# Fitting a minibinder to a putative bacterial transcriptional regulator

How do you grip a surface that mixes grease with charge? Our target, a putative transcriptional regulator from bacteria, presents a methionine-containing loop between helices rich in arginine, lysine and glutamate. A binder must cover the nonpolar atoms while compensating polar groups for any water it displaces.

The target sequence: MEAVREPAPVAKPARGSKKSRARSRSGIEPNNVRKLRQEAMMSKAELARRAGVSPLTIDRVEAGCPCRMDTKRKILEALGLKPSARAEVWPDIDAQS

The starting binder, 89 residues long: SMEELLKEMVSIVEEFVEFVENNPGDKERYEELKRRGKELMRRIKNKGYAKEAYKKMKEMNRKLLKSGLSDSQIDLMTEFTRIMLDVLQ

Co-folded model of the target and the binder:
Amino acid sequence: MEAVREPAPVAKPARGSKKSRARSRSGIEPNNVRKLRQEAMMSKAELARRAGVSPLTIDRVEAGCPCRMDTKRKILEALGLKPSARAEVWPDIDAQS
Amino acid sequence: SMEELLKEMVSIVEEFVEFVENNPGDKERYEELKRRGKELMRRIKNKGYAKEAYKKMKEMNRKLLKSGLSDSQIDLMTEFTRIMLDVLQ
């Protein structure tokens, strides 16, 4: 009796067991966050603290996972960059509108 | 002289690159490099060369990022260079 405590039925897509990772590739948002952070000699933990986000968020962003514009703005500021530099960090950012 | 201190700084950073490439688990070597780096940065700060040292460290860091180090090796380098640079603050 494996209680279904997963609960949460919930618009979660976890119906299948584990799916493939192929789907995550279609959500890739290329960026230079890792490069710019490393050029600033800043650890992931330090960037996360300055931006007010979790270190996991930084890991995901550097791997190309999409993030909200608010998160992008926080990261830009934490890197010491002006909003006008956003396209240098996320090359496709302005093509979305 | 400033040039000698900066050359010494470059040498310590290059020794740390060798450490992360060859034996990053050597805790005694890590602590030695860290101690030497911090002592050197105190000397640099006391002589008033902090701005020049920071500029040189950024220059070296840019070259290291293009050298083929892995992300984990770069993370170790970042931690080490941060420890040295924090002494200048």

Every structure and binding outcome here is computed, and none is measured.

At the start, the binder's third helix places Tyr54, Lys58 and Asn61 against target Met41, and Leu65 against target Gln38 and Glu39. Its fourth helix also reaches Met41, and pairs its Asp71 and Asp75 with target Arg34 and Arg37, respectively. Replacements are always in the binder, and each trial is compared with the best design so far, the baseline.

## 1. Positions 54, 65 and 81

After changing tyrosine 54 to arginine, leucine 65 to glutamate and threonine 81 to glutamate, predicted binding is far worse than the baseline's. The variant cannot be placed reliably. Plausibly, charges are unwelcome around target Met41, and Glu65 repels target Glu39, but we cannot separate these effects.

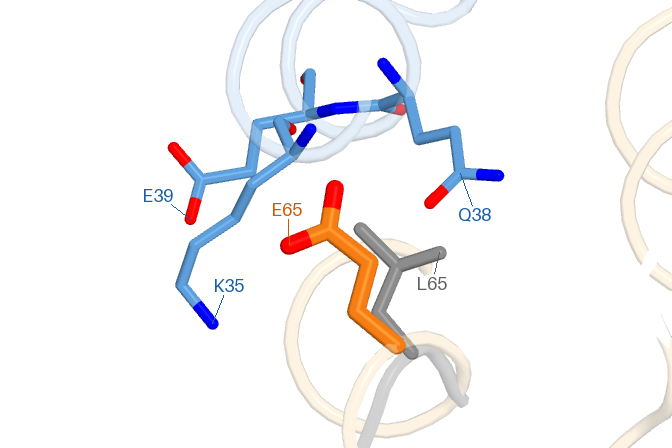
Leucine 65 to glutamate, overlaid on the earlier pose, with the old side chain gray, the new one orange, and target Lys35, Gln38 and Glu39 blue. Here and below, any dashes link polar atoms that lie close in one sampled model; the text follows the consensus of the predictions, so the two can differ.

## 2. Positions 65, 74 and 85

We compare leucine 65 to isoleucine, isoleucine 74 to leucine and leucine 85 to phenylalanine with the baseline, and the computed outcome is negative for binding. The original residues lie against target Gln38, Glu39 and Met41; the variant's placement is uncertain. All the replacements stay hydrophobic, which suggests that shape matters too.

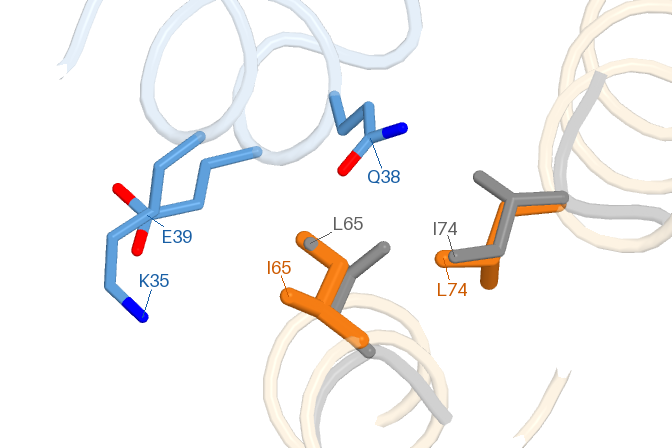
Leucine 65 to isoleucine and isoleucine 74 to leucine, overlaid on the earlier pose beside target Lys35, Gln38 and Glu39.

## 3. Positions 74, 82 and 85

So here's the deal with isoleucine 74 to proline, arginine 82 to lysine and leucine 85 to methionine: the variant is predicted to bind far worse. No dependable structure shows what becomes of the old contacts with target Gln38 and Met41. Proline is a natural suspect, since it lacks the backbone amide hydrogen that helps hold a helix together.

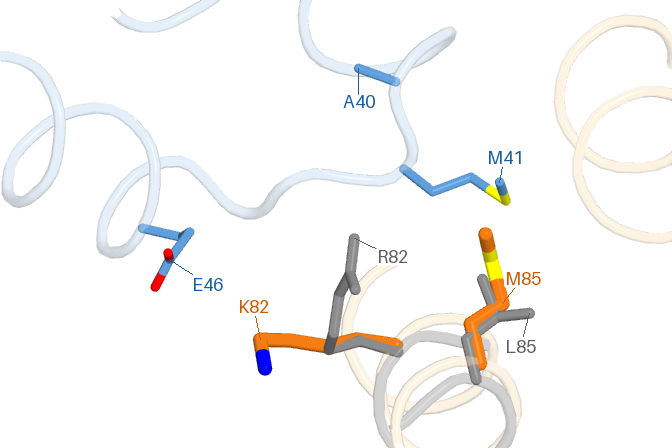
Arginine 82 to lysine and leucine 85 to methionine, overlaid on the earlier pose near target Ala40, Met41 and Glu46.

## 4. Position 82

With arginine 82 changed to glutamine, the binder is expected to outbind the baseline. Arg82, on the fourth helix, hydrogen-bonds to the backbone of target Met41. Gln82 instead bonds to the backbone and side chain of target Ser43 and rests against target Glu46. A shorter, neutral amide that both donates and accepts hydrogen bonds seems to suit this loop. We carry it forward.

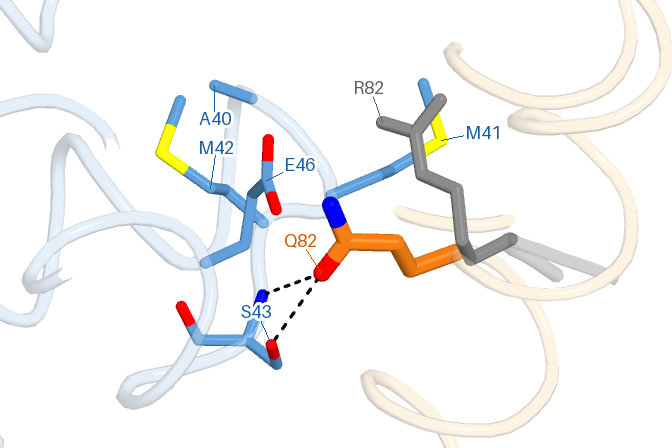
Arginine 82 to glutamine, with target Met41, Ser43 and Glu46.

## 5. Positions 60 and 81

After changing methionine 60 to leucine and threonine 81 to isoleucine, modelled binding is better than the baseline's. Thr81 only grazes target Met41, whereas Ile81 settles against it. Trading a hydroxyl for hydrocarbon probably covers the methionine better. Position 60 makes no lasting target contact either way, though it could contribute through the fold. Both replacements stay.

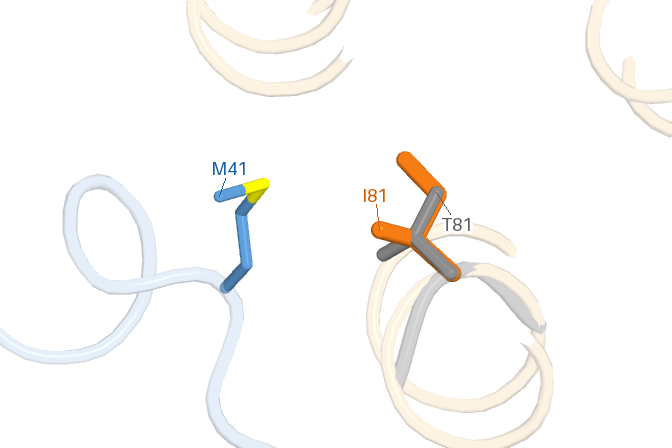
Threonine 81 to isoleucine, beside target Met41.

## 6. Position 20

Set valine 20 to alanine against the baseline, and the computed outcome is essentially flat. Neither side chain on this first-helix position keeps contact with the target, consistent with the small difference. We retain valine.

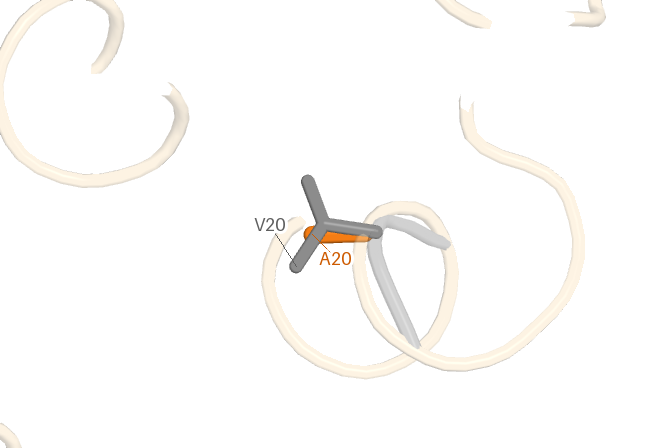
Valine 20 to alanine, with the old binder overlaid on the new pose and no target residue close enough to draw.

## 7. Position 58

Here's the story with lysine 58 to leucine: predicted binding is about the same. Both residues lean on target Met41 from the third helix, so lysine's hydrocarbon stem may already supply what leucine offers. The baseline stands.

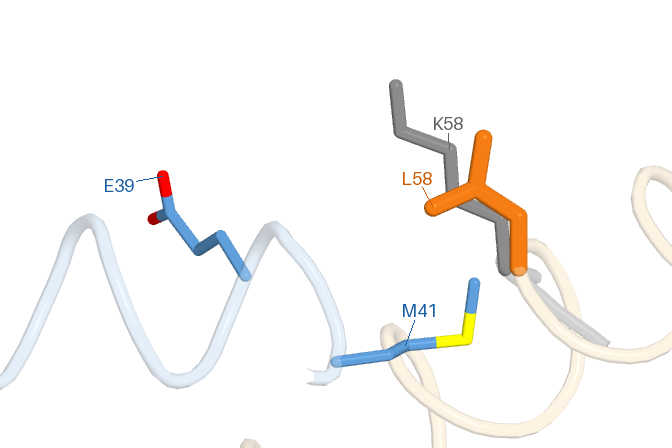
Lysine 58 to leucine, with target Glu39 and Met41.

## 8. Positions 81 and 82

As long as it includes isoleucine 81 to glycine and glutamine 82 to phenylalanine, the binder is expected to fall far below the baseline. Glycine gives up the contact with target Met41 and may loosen the helix. Phenylalanine still meets target Glu46, but its ring cannot reproduce the hydrogen bonds to target Ser43. Either loss could matter.

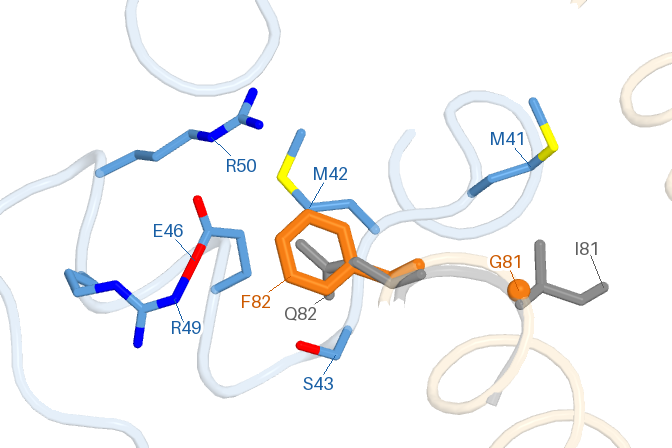
Isoleucine 81 to glycine and glutamine 82 to phenylalanine, with target Met41, Ser43 and Glu46.

## 9. Position 82

After returning glutamine 82 to arginine, predicted binding is worse than the baseline's. Arginine regains its bond to the target Met41 backbone and forms a salt bridge with target Glu46. However, the bonds to target Ser43 disappear, as does the bridge between binder Asp75 and target Arg37. A new charge pair apparently does not repay those losses.

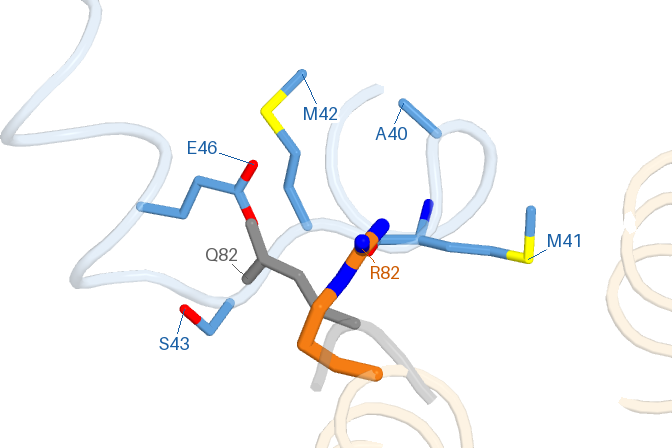
Glutamine 82 to arginine, with target Met41, Ser43 and Glu46.

## 10. Positions 74 and 82

For isoleucine 74 to leucine and glutamine 82 to leucine versus the baseline, the computed outcome is strongly negative. Leu74 has only a glancing hold on target Gln38, and Leu82 lies along target Met41, Met42 and Ser43 without glutamine's hydrogen bonds. The binder shifts: its Asp75 gains a bond to target Gln38, but its Met57 and Thr78 leave target Met41, and Thr78 also leaves target Met42. Those lost contacts may explain the drop.

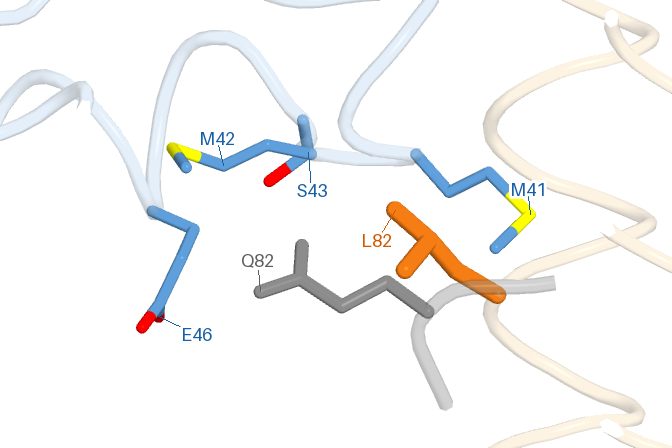
Glutamine 82 to leucine, with target Met41, Met42, Ser43 and Glu46.

## 11. Positions 58 and 79

So here's the deal with lysine 58 to isoleucine and glutamate 79 to methionine: the variant is predicted to bind worse. Position 58 still presses against target Met41, and position 79 still just brushes target Ser43. The contacts do not explain this result.

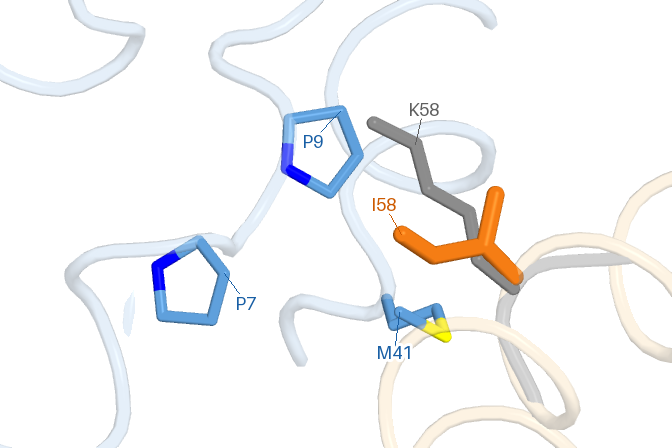
Lysine 58 to isoleucine, with the old binder overlaid on the new pose near target Pro7, Pro9 and Met41.

## 12. Positions 62 and 81

With arginine 62 to lysine and isoleucine 81 to glutamine included, the binder is expected to underperform the baseline. Neither residue at 62 engages the target consistently. Gln81 still reaches target Met41, but a polar amide is probably a poorer partner for methionine than isoleucine is.

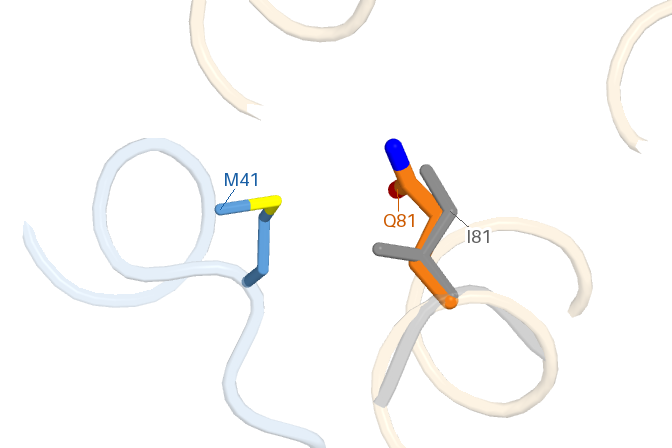
Isoleucine 81 to glutamine, with the old binder overlaid on the new pose beside target Met41.

## 13. Positions 61, 62 and 82

After changing asparagine 61 to aspartate, arginine 62 to lysine and glutamine 82 to arginine, modelled binding is worse than the baseline's. The binder docks differently: Asp61 meets target Pro55 and Leu56, Lys62 meets target Gly52 through Ser54, and Arg82 pairs with target Asp59. In the baseline, Asn61 hydrogen-bonds to the backbone of target Gln38. Aspartate lacks asparagine's side-chain donor, which may help dislodge the original arrangement.

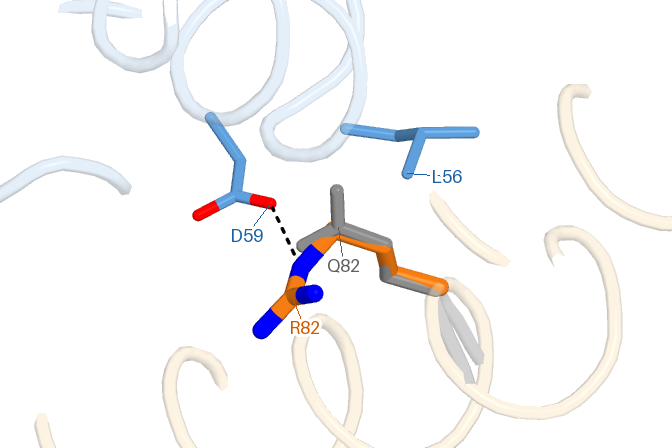
Glutamine 82 to arginine, with the old binder overlaid on the new pose near target Leu56 and Asp59.

## 14. Positions 57 and 65

We weigh methionine 57 to isoleucine and leucine 65 to isoleucine against the baseline, and the computed outcome is negative. Ile65 preserves the contacts with target Gln38 and Glu39, and binder Asp75 gains a hydrogen bond to that glutamine. But Ile57 scarcely reaches target Met41, where Met57 sits snugly, so the shorter, branched side chain may be responsible.

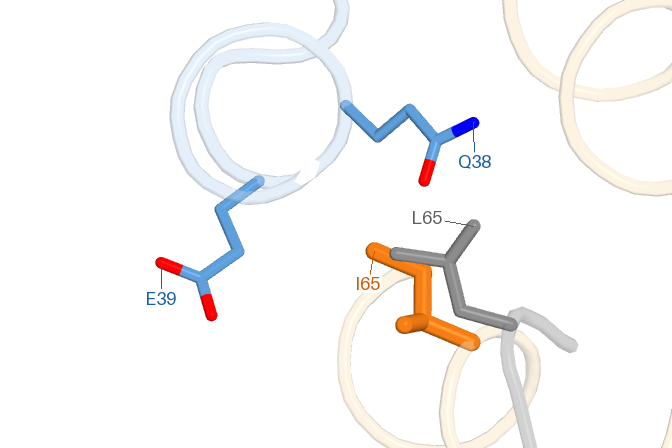
Leucine 65 to isoleucine, with target Gln38 and Glu39.

## 15. Positions 54, 57 and 61

Here's the story with tyrosine 54 to glutamate, methionine 57 to isoleucine and asparagine 61 to aspartate: predicted binding is far worse. The original residues all adjoin target Met41, and the variant yields no trustworthy placement. Introducing carboxylates around a nonpolar side chain is a plausible cause, since burying charge is costly.

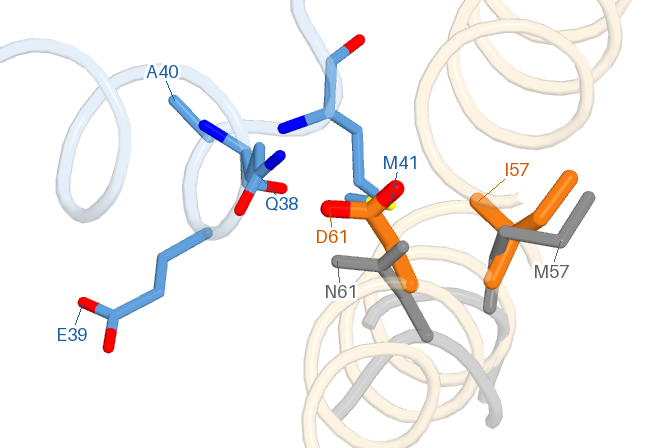
Asparagine 61 to aspartate and methionine 57 to isoleucine, overlaid on the earlier pose beside target Gln38 through Met41.

## 16. Positions 74, 78 and 88

As long as it includes isoleucine 74 to leucine, threonine 78 to phenylalanine and leucine 88 to glutamate, the binder is expected to outbind the baseline. Phe78 keeps threonine's contacts with target Met41 and Met42 and extends to target Gln38 and Ser43. Leu74 only skims Gln38, and position 88, in a loop, has no stable target contact before or after. The broad ring is thus the likeliest contributor, though no variant isolates it.

Polar contacts also rearrange. Binder Asp75 trades salt bridges with target Arg34 and Lys44 for contact with target Ser43 and a bond to the Lys44 backbone. Binder Glu79 gains a hydrogen bond to that serine, while binder Gln82 loses its bond to the serine's backbone. We keep all three replacements.

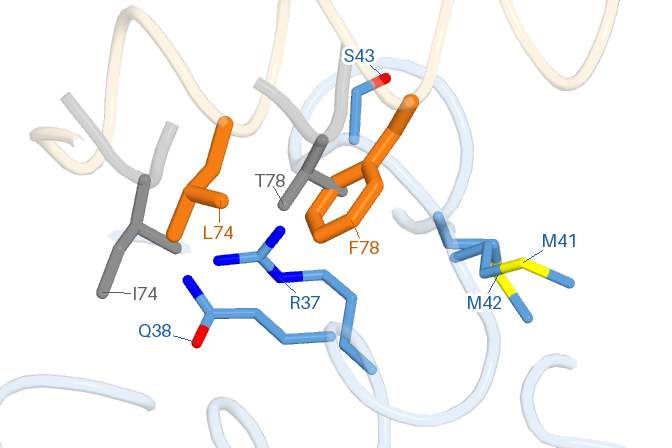
Threonine 78 to phenylalanine and isoleucine 74 to leucine, with target Arg37, Gln38, Met41, Met42 and Ser43.

## What this target wants

The best design comes from trial 16 and carries Leu60, Leu74, Phe78, Ile81, Gln82 and Glu88. It is predicted to bind far better than the start, with a confidently modelled interface.

Its sequence: SMEELLKEMVSIVEEFVEFVENNPGDKERYEELKRRGKELMRRIKNKGYAKEAYKKMKELNRKLLKSGLSDSQLDLMFEFIQIMLDVEQ

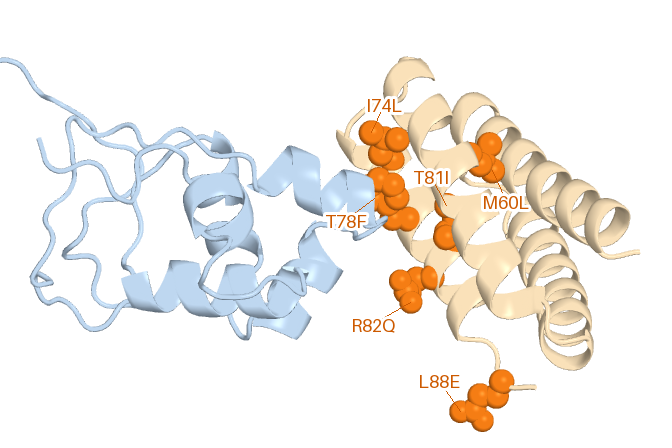
The final complex, with the target pale blue, the binder pale orange and side chains that differ from the start as orange spheres.

The predictions favor surrounding target Met41 with nonpolar surface, supplied by binder Tyr54, a long Met57, the stem of Lys58 (leucine does about as well), an aromatic Phe78 and an aliphatic Ile81. Binder Asn61 joins this enclosure while its amide bonds to the backbone of target Gln38, and binder Leu65 covers target Gln38 and Glu39.

Around that center, the favored design is polar: binder Asp71, Asp75 and Glu79 pair with target Arg34, Arg37 and Arg49, respectively. At binder position 82, the predictions prefer glutamine to arginine, although it is not among the final design's main contacts.

They discourage adding charged or polar groups around target Met41, shortening the side chains that cover it, and putting proline or glycine in the fourth helix. Those cautions come from combined replacements, so each remains an inference.